This exercise concerns a LysR family transcriptional regulator from Gammaproteobacteria and a 76-residue minibinder aimed at it.

Target sequence: MKLNELLAFVTVVETGNITLAAERLNRVQSSISHRIRSLESSLDATLLDRKNDGCIPTEQGKILYEYALKMLNLADDCKHNITFQKDAD
Starting binder: SSSSSLFSALFSAASRAVRSASKSEKDDDDKKEVKKIVEDEMEVLALMALLEDESGNPEIDEAMSSAVKALIKLAA

The predicted pose of the binder on its target:
């Protein structure tokens, strides 16, 4: 699994749907959907329940969300200190 | 730049620790210890993944997947 797949997952959980997550990440919806499928394949897990107009995390998804936040926050902190190419987030 | 052998060793240690905890069915203190070991290794792997290019390193990616799978299994 990759860090950008974790970011896509976290953003879907926080916004409640893939369309809003795609807007927040400045990506097309199909890119977000593909990242989620790749993540689920990597973990051999179902992370999201897709219902009517939203996405809700499964039990495995709730567990992953907590760890994904830790990994992304740690990576973001290091990114600011190691690579200044992006200036900031 | 990449230290793939070190990540393979960290992954193997994490996987063995998880299997050992499940097999023994020890108390919550033993599970907390294994969980912390895997969490620490997950954090190191995330940092190493950040240092790789967008294409990434397949060994780091696989090791991260295995660490996260172990953490989900422990929490279940």
């Amino acid at each position: 699994m990759k860090l950008n797949e974790l970011l896509a997952f976290v953003t879907v959980v926080e916004t409640g749907n893939i369309t809003l997550a795609a807007e927040r990440l400045n990506r097309v919806q199909s890119s977000i959907s593909h990242r989620i499928r790749s993540l689920e394949s990597s973990l051999d897990a179902t992370l999201l329940d897709r219902k009517n107009d939203g996405c809700i995390p499964t039990e495995q998804g709730k567990i992953l969300y907590e760890y994904a936040l830790k990994m992304l926050n740690l990576a973001d902190d290091c990114k600011h200190n190691i690579t200044f190419q992006k200036d900031a987030d | 730049s990449s230290s793939s052998s070190l990540f393979s060793a960290l992954f193997s240690a994490a996987s063995r620790a998880v299997r050992s905890a499940s097999k023994s069915e020890k108390d919550d203190d033993d599970k907390k210890e294994v969980k912390k070991i895997v969490e620490d290794e997950m954090e190191v792997l995330a940092l190493m993944a950040l240092l790789e290019d967008e294409s990434g390193n397949p060994e780091i990616d696989e090791a991260m997947s295995s660490a996260v799978k172990a953490l989900i299994k422990l929490a279940a």

Structures and outcomes alike are computed, not measured, so every effect on binding described here is a prediction.

## Leu51 to Ala

Leu51 sits on the binder's second helix. Does changing Leu51 to Ala make the working design, which for now is the starting binder, a better binder?

No, it's no different, as far as the model predicts, and the working design keeps Leu51. Leu51 packs against the target's Ile82, and Ala51 has no steady contact with the target at all. The likely reading is that this contact adds little, since removing most of the side chain costs nothing noticeable.

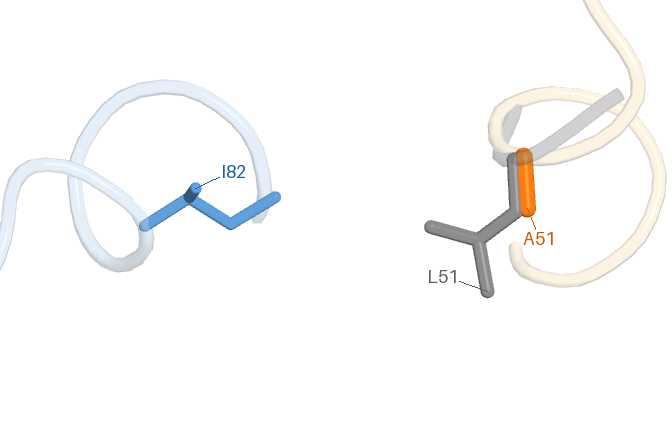
Leu51 to Ala beside the target's Ile82, with the old side chain in gray, the new one in orange and the target in blue. Throughout, dashed lines are the polar contacts of just the one model drawn; only those that persist from model to model count as bonds in the text.

## Leu71 to Ile

Leu71 lies on the binder's third helix. Choose one label for Leu71 to Ile: beneficial, detrimental or neutral.

Detrimental, by prediction, so Leu71 stays. Both side chains pack on the target's Tyr67. Around the edit, binder Lys35 gains a hydrogen bond to Tyr67, while binder Ile72 loses its packing on the target's Ile63. Leucine and isoleucine are equally greasy and equal in size, so the difference is probably one of shape: isoleucine branches closer to the backbone and may fill this spot less well.

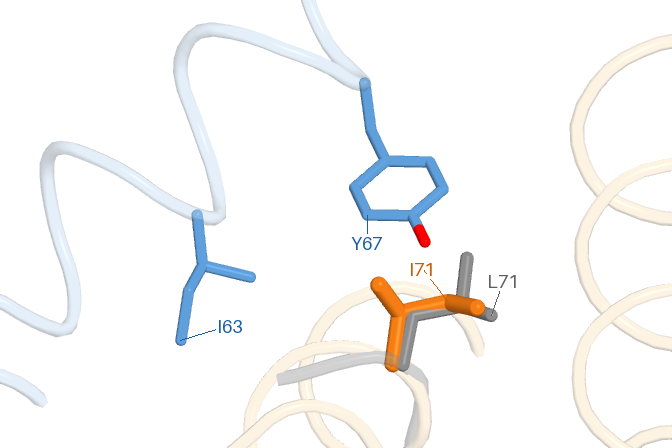
Leu71 to Ile, shown with the target's Ile63 and Tyr67.

## Glu43 to Lys, Leu47 to Ala, Leu71 to Ala

The first two edits are on the second helix, the last on the third. Might you tell me whether this triple mutant is a weaker binder of the target than the working design?

Yes, a weaker binder, the model predicts, and none of the three edits is kept. Lys43 still packs on the target's Leu74, and Ala71 still packs on Tyr67. Ala47, however, only grazes Cys78, where Leu47 packs on both Leu74 and Cys78. Binder Glu39 also swaps its hydrogen bond to Tyr67 for a salt bridge with the target's Lys70, and Ser65 no longer packs on Ser42. Lost greasy surface at position 47 probably contributes, but the edits came together and their shares can't be separated here.

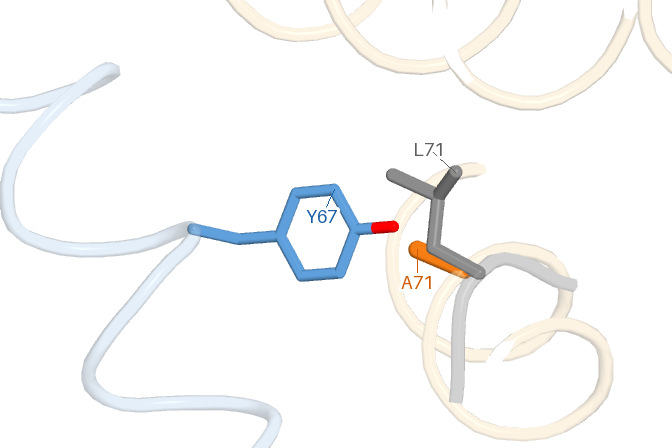
Leu71 to Ala, shown with the target's Tyr67.

## Met42 to Arg, Asp61 to Tyr, Val68 to His

Met42 is on the second helix, Asp61 and Val68 on the third. Are these three edits together a good idea or a bad idea for binding?

A bad idea; predicted binding drops sharply, and the working design is unchanged. Before the edits, Met42 packs on the target's Tyr67 and Met71, and Val68 on Met1 and Leu43. Asp61 pairs its charge with Lys2, and its backbone hydrogen-bonds to the backbone of Met1. Afterward the model finds no placement it trusts, so there are no new contacts to read. A plausible cause is that polar groups replace greasy ones at positions 42 and 68 while the negative charge facing Lys2 disappears, though no single edit can be blamed.

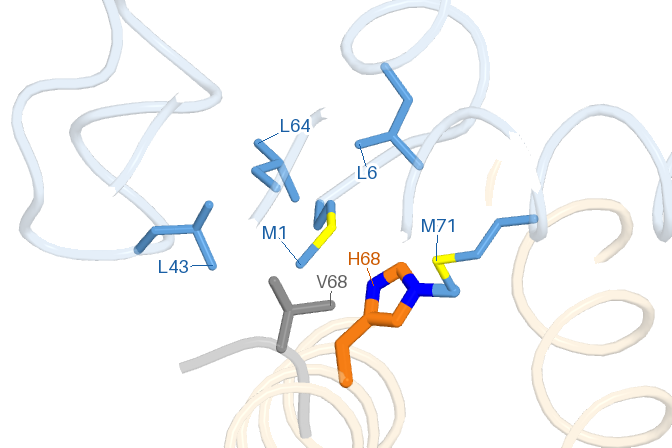
Val68 to His, shown with the target's Met1, Leu6, Leu43, Leu64 and Met71.

## Leu50 to Ile

Leu50 is on the second helix. Does binding survive Leu50 to Ile intact?

Yes, intact, by prediction, with no gain that would replace the working design. Leu50 packs on the target's Ala75, Cys78 and Lys79. Ile50 keeps the first two, gives up Lys79 and picks up Leu3. Elsewhere, Ser65 loses its packing on Ser42, and Ile72 its packing on Ile63. The surface here seems to accept either greasy side chain, perhaps because they match in size and polarity.

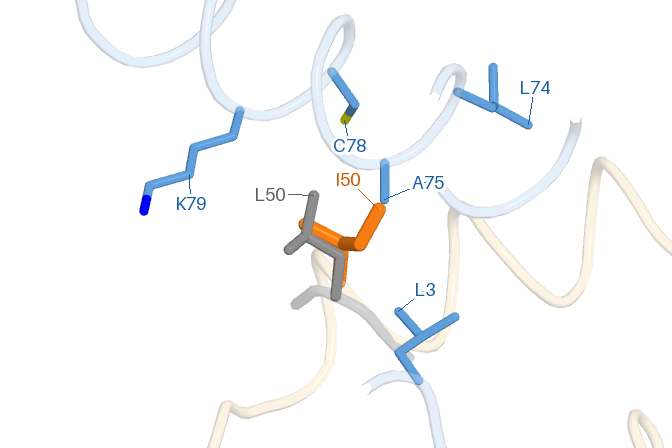
Leu50 to Ile, shown with the target's Leu3, Leu74, Ala75, Cys78 and Lys79.

## Glu39 to Ala

Glu39 is on the second helix. Does Glu39 to Ala make this binder a better binder?

No, a worse one, according to the prediction, so Glu39 remains. Glu39 both packs on the target's Tyr67 and hydrogen-bonds to it. Ala39 still packs there but has no polar group to make the bond, and Ser65 also stops packing on Ser42. The missing hydrogen bond is the likeliest reason for the loss.

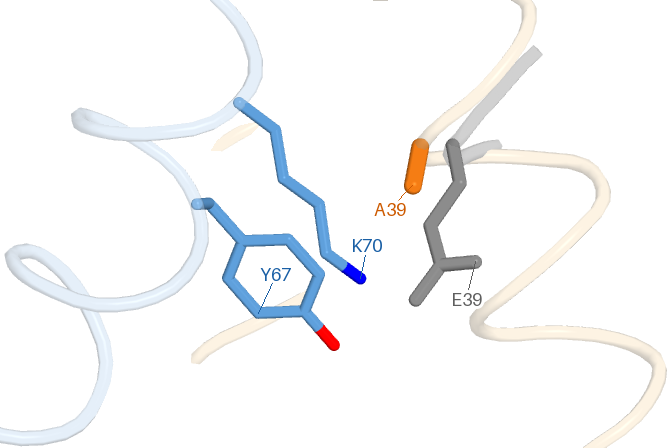
Glu39 to Ala, shown with the target's Tyr67 and Lys70.

## Glu39 to Leu, Ala46 to Arg, Ser65 to Asn

Positions 39 and 46 are on the second helix, 65 on the third. Choose one label for this set: beneficial, detrimental or neutral.

Detrimental, and by a wide predicted margin; all three edits are dropped. In the working design, Glu39 bonds to Tyr67, Ala46 packs on Met71, and the side chain of Ser65 hydrogen-bonds to the backbone of Met1 while packing on Ser42. The mutant has no reliable modelled placement, so its contacts can't be compared. Placing a large, charged arginine where a small alanine meets greasy Met71 may be part of the trouble, but the set doesn't isolate it.

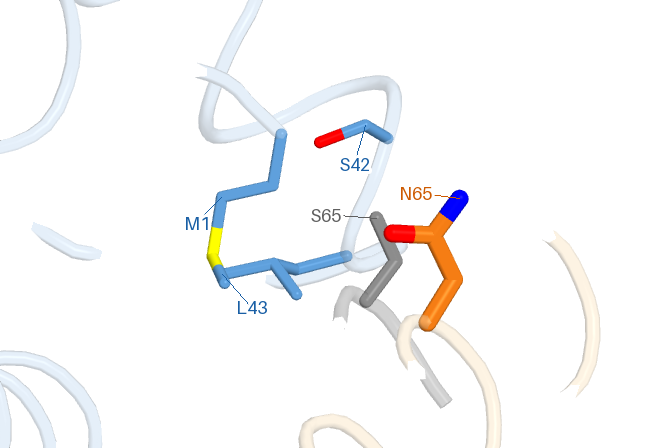
Ser65 to Asn, shown with the target's Met1, Ser42 and Leu43.

## Lys35 to Trp, Leu51 to Val, Lys69 to Trp

Lys35 and Leu51 are on the second helix, Lys69 on the third. I wonder whether you can say if this triple mutant is a weaker binder than the working design?

Yes, a much weaker binder in the model's estimate, and nothing is carried forward. Beforehand, Lys35 lightly touches the target's Tyr67, Leu51 packs on Ile82, and Lys69 packs on Leu43. Afterward there is again no trustworthy placement. Since Leu51 tolerates even alanine on its own, the two bulky tryptophans are the more likely suspects, though nothing tests them separately.

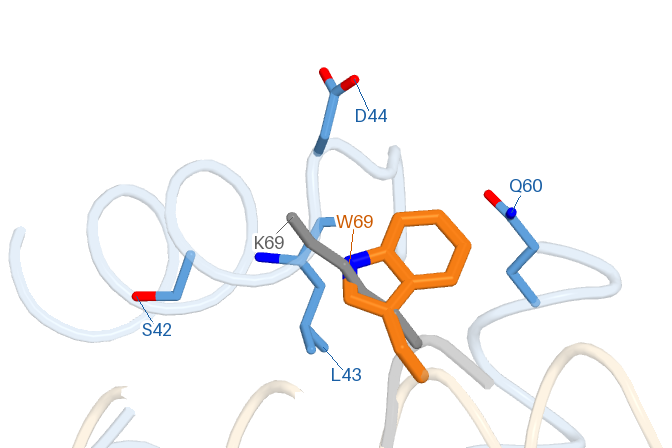
Lys69 to Trp, shown with the target's Ser42, Leu43, Asp44 and Gln60.

## Ala76 to Gln

Ala76 is the binder's last residue, in the loose end after the third helix. Is Ala76 to Gln a good idea or a bad idea for binding?

A good idea; predicted affinity rises, and Gln76 joins the working design. The visible change is small. Ala76 grazes the target's Ile63, and Gln76 grazes both Ile63 and Gln60. The longer, polar side chain may suit polar Gln60, but such faint contacts don't fully explain the gain.

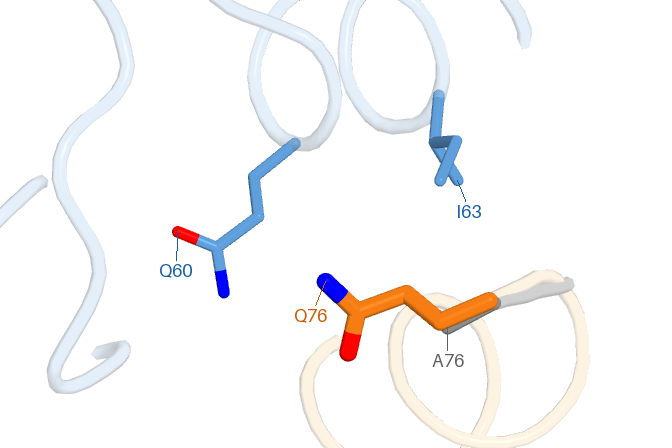
Ala76 to Gln, shown with the target's Gln60 and Ile63.

## Ala75 to Asn

Ala75 sits near the end of the third helix, next to the new Gln76. Does binding survive Ala75 to Asn intact?

Yes, and it improves, by prediction; the working design now carries Asn75 as well as Gln76. Ala75 packs on the target's Ile63. Asn75 keeps that contact and adds a hydrogen bond to Tyr67. The gain probably comes from this polar bond, made without giving up the packing.

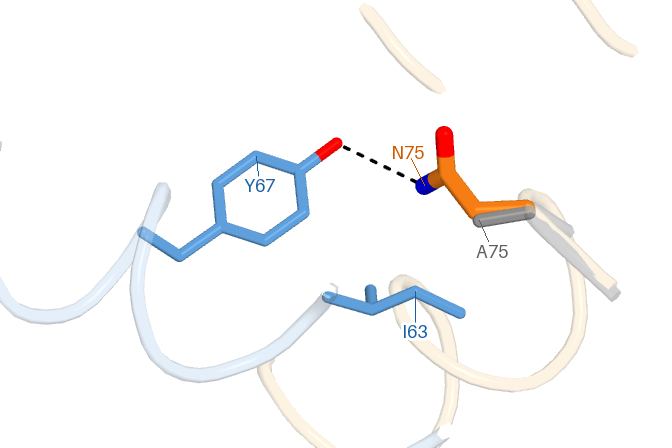
Ala75 to Asn, shown with the target's Ile63 and Tyr67.

## Glu43 to Arg, Leu47 to Phe, Gln76 to Glu

Two edits fall on the second helix, and the third revisits the binder's last residue. Does the set make the working design a better binder?

No, a worse one, the model predicts, and Glu43, Leu47 and Gln76 all stay. Arg43 packs on the target's Leu74 as Glu43 does. Glu76 gains a hydrogen bond to Gln60, and Leu50 gains packing on Leu3. Phe47, though, keeps Cys78 and loses Leu74. A wide, flat ring may fit less well there than leucine, but the three edits aren't separated.

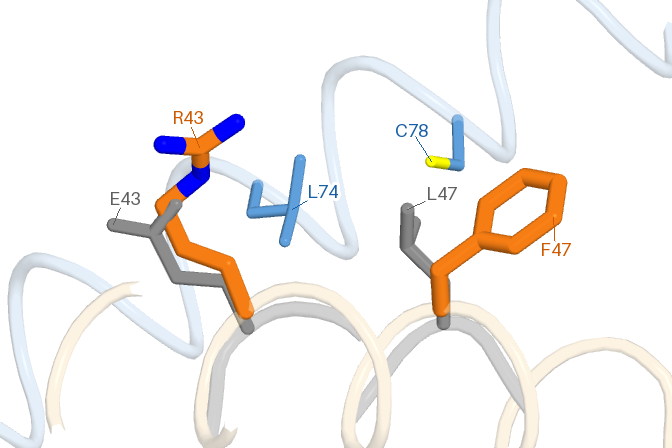
Glu43 to Arg and Leu47 to Phe, shown with the target's Leu74 and Cys78.

## Glu25 to Ala

Glu25 lies in the loop before the second helix. Choose one label for Glu25 to Ala: beneficial, detrimental or neutral.

Neutral, by prediction, so the working design stays as it is. Neither Glu25 nor Ala25 has a steady contact with the target. Being away from the interface is the simplest explanation for why losing a charge here makes no difference.

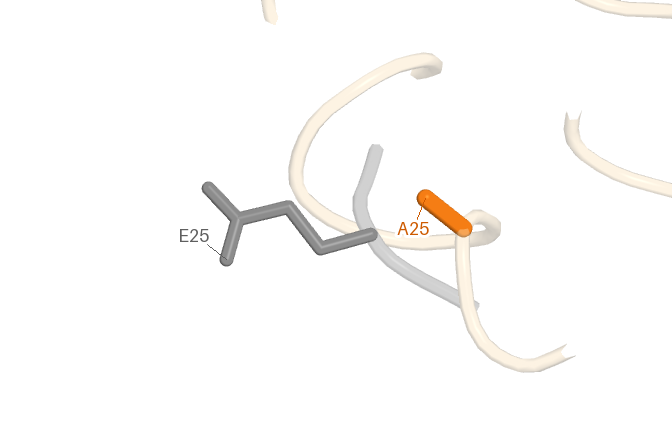
Glu25 to Ala, with no target residue close enough to be drawn.

## Val38 to Ile, Ala46 to Val, Leu50 to Val

All three positions are on the second helix. Can you tell me whether this mutant is a weaker binder than the working design?

Not weaker; stronger, in fact, by the model's prediction, and all three edits are carried forward. Ala46 packs only on the target's Met71, whereas Val46 reaches Met71, Leu74 and Ala75. Val50 keeps all of Leu50's partners: Ala75, Cys78 and Lys79. Position 38 has no steady target contact before or after. Nearby, Val68 gains Met71, while Ala49 loses Leu3. The added greasy contact at position 46 is a reasonable explanation, but the credit belongs to the trio until the edits are tried apart.

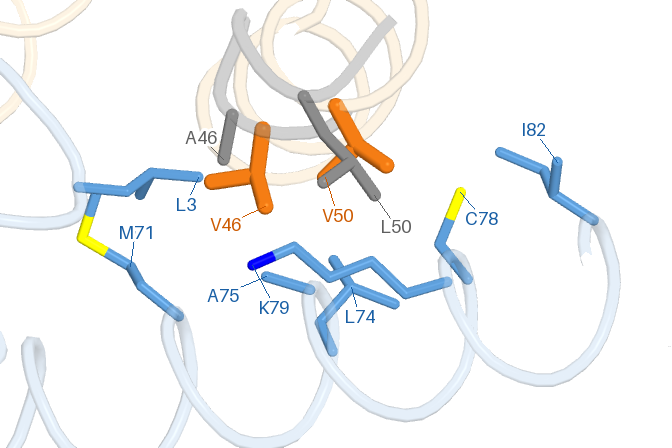
Ala46 to Val and Leu50 to Val, shown with the target's Leu3, Met71, Leu74, Ala75, Cys78, Lys79 and Ile82.

## Glu33 to Lys

Glu33 is on the second helix. Good idea or bad idea for binding?

Neither, really. Predicted binding holds steady, and Glu33 stays. The edit reverses a charge, yet neither side chain steadily touches the target. Distance from the interface probably explains the indifference.

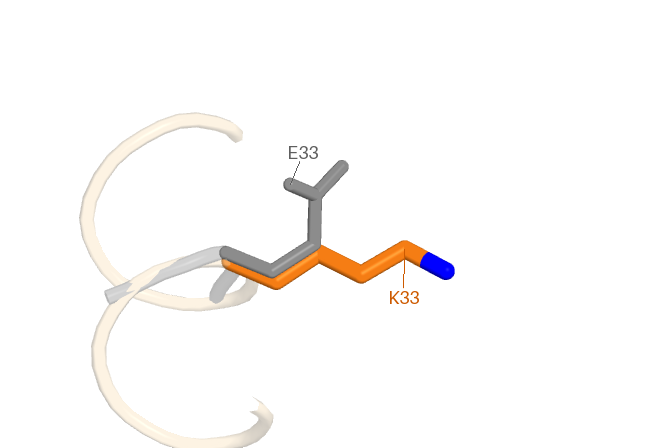
Glu33 to Lys, with no target residue close enough to be drawn.

## Glu43 to Leu

Position 43, on the second helix, comes up again, this time alone. Does binding survive Glu43 to Leu intact?

Yes, intact, in the model's prediction, but without improvement, so Glu43 stays. Both side chains pack on the target's Leu74. Leucine is the greasier partner for Leu74, yet that brings no visible advantage, perhaps because glutamate's carbon chain already covers the same surface.

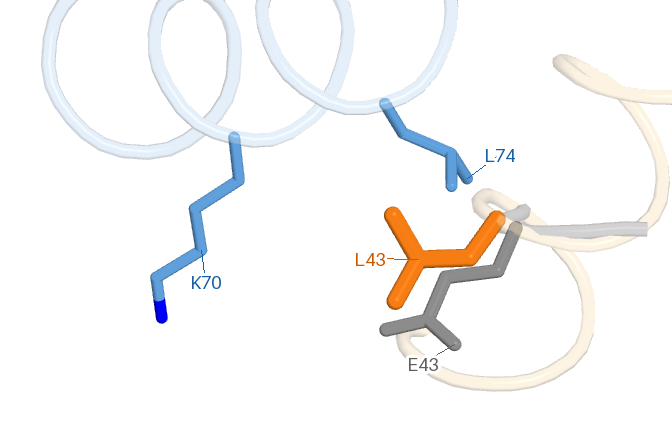
Glu43 to Leu, shown with the target's Lys70 and Leu74.

## Glu54 to Asp, Ser55 to Gly, Ser65 to Thr

Positions 54 and 55 are in the loop between the second and third helices; 65 is on the third. Does this set make a better binder?

No, it's no different, by prediction, and the working design keeps its own residues. Asp54 gains packing on the target's Lys2 and Leu3 and hydrogen bonds to the backbone of Leu3 and Asn4, where Glu54 has no steady contact. Gly55 merely brushes Lys2. Thr65 keeps both of Ser65's contacts, the hydrogen bond to the Met1 backbone and the packing on Ser42. Meanwhile, Asp61 loses its salt bridge with Lys2. The new loop contacts and the lost charge pair may roughly cancel.

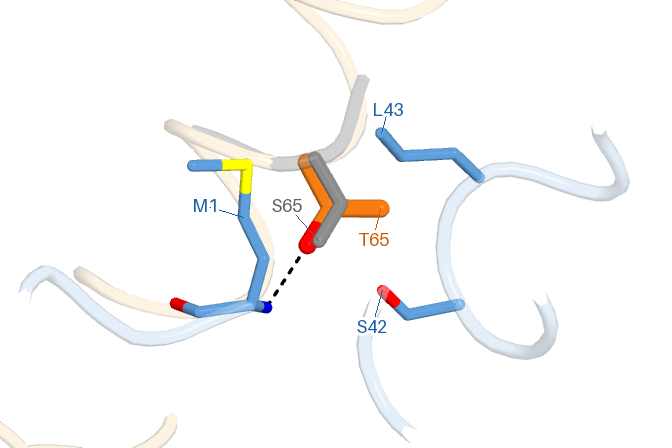
Ser65 to Thr, shown with the target's Met1, Ser42 and Leu43.

## Leu71 to Trp

Position 71 on the third helix now receives a much larger side chain. Choose one label for Leu71 to Trp: beneficial, detrimental or neutral.

Detrimental, the model predicts, so Leu71 stays. Trp71 still packs on the target's Tyr67, but its neighbors suffer: Glu39 and Asn75 both lose their hydrogen bonds to Tyr67, and Ile72 loses Ile63. The ring is probably too bulky for the space, disturbing the contacts around it.

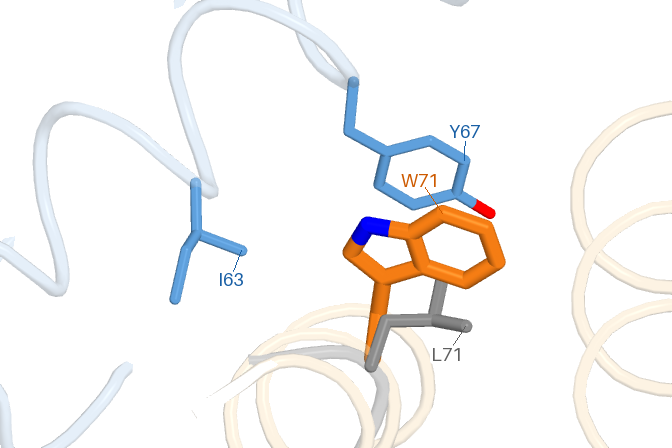
Leu71 to Trp, shown with the target's Ile63 and Tyr67.

## Leu71 to Ala

This edit appeared earlier within a triple mutant; here it stands alone. Does it make the working design a weaker binder of the target?

Yes, a weaker binder, by prediction, and Leu71 is kept. Ala71 still packs on Tyr67, but Met42 loses its packing on the target's Met71. The smaller side chain likely covers less greasy surface. This suggests that the same edit did some of the harm in the earlier triple mutant.

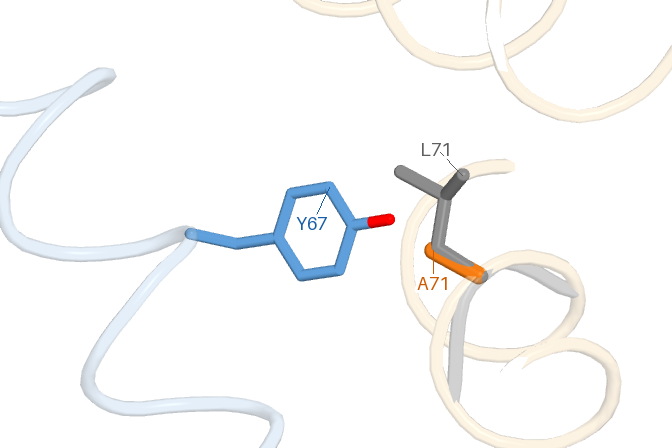
Leu71 to Ala, shown with the target's Tyr67.

## Ser65 to Val

Ser65 is on the third helix. Is Ser65 to Val a good idea or a bad idea for binding?

A bad idea; predicted binding drops, and Ser65 stays. Val65 packs on the target's Met1 and Ser42, and Asp61 gains packing on Lys2, but the hydrogen bond to the Met1 backbone is gone. Valine has threonine's shape without the hydroxyl. As the set containing Thr65 held steady, the lost hydroxyl is the likely reason.

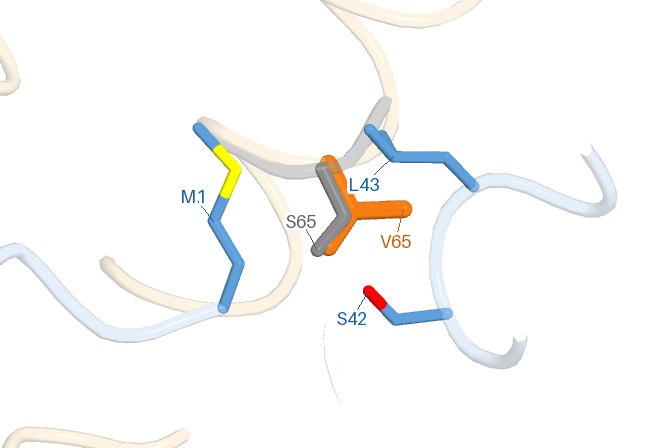
Ser65 to Val, shown with the target's Met1, Ser42 and Leu43.

## The finished design

The best design overall is the one reached with Val38 to Ile, Ala46 to Val and Leu50 to Val, added to Ala76 to Gln and Ala75 to Asn. It is predicted to bind far better than the starting binder.

Final binder: SSSSSLFSALFSAASRAVRSASKSEKDDDDKKEVKKIIEDEMEVLVLMAVLEDESGNPEIDEAMSSAVKALIKLNQ

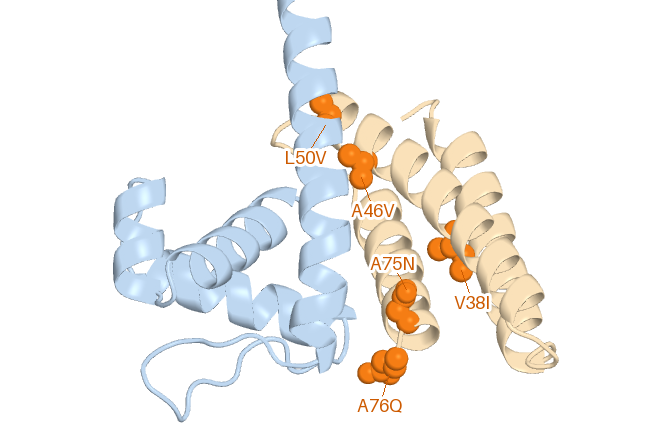
The whole final complex, with the target in pale blue, the binder in pale orange and the side chains that differ from the start as orange spheres.

## What this target wants from a binder

The predictions favor a greasy stripe on the binder's second helix, at positions 42, 46, 47 and 50, lying against the target's Tyr67, Met71, Leu74, Ala75 and Cys78. Position 50 accepts isoleucine, and valine as part of a successful trio. Valine at 46 arrived in that same trio. Leucine looks preferable at 47, though alanine and phenylalanine were tried only in company.

Tyr67 wants both packing and hydrogen bonds. Glu39 and Asn75 supply the bonds, while Leu71 supplies packing and is the best of the four residues tried there: isoleucine, alanine and tryptophan all cost predicted binding. At the target's first residues, a hydroxyl at position 65 is favored for the Met1 backbone, and Asp61 offers a charge partner for Lys2, though its importance is unproven.

Glutamine at 76 helps for reasons the contacts leave partly open. Position 43 takes glutamate or leucine equally well, and position 51 tolerates alanine. Glu25 and Glu33 lie outside the interface, and editing them changes little.

What to avoid is removing the hydrogen-bonding groups at 39 and 65, or resizing Leu71. More tentatively, avoid charged or polar side chains in the greasy stripe and tryptophan at 35 and 69, since those edits failed only in groups.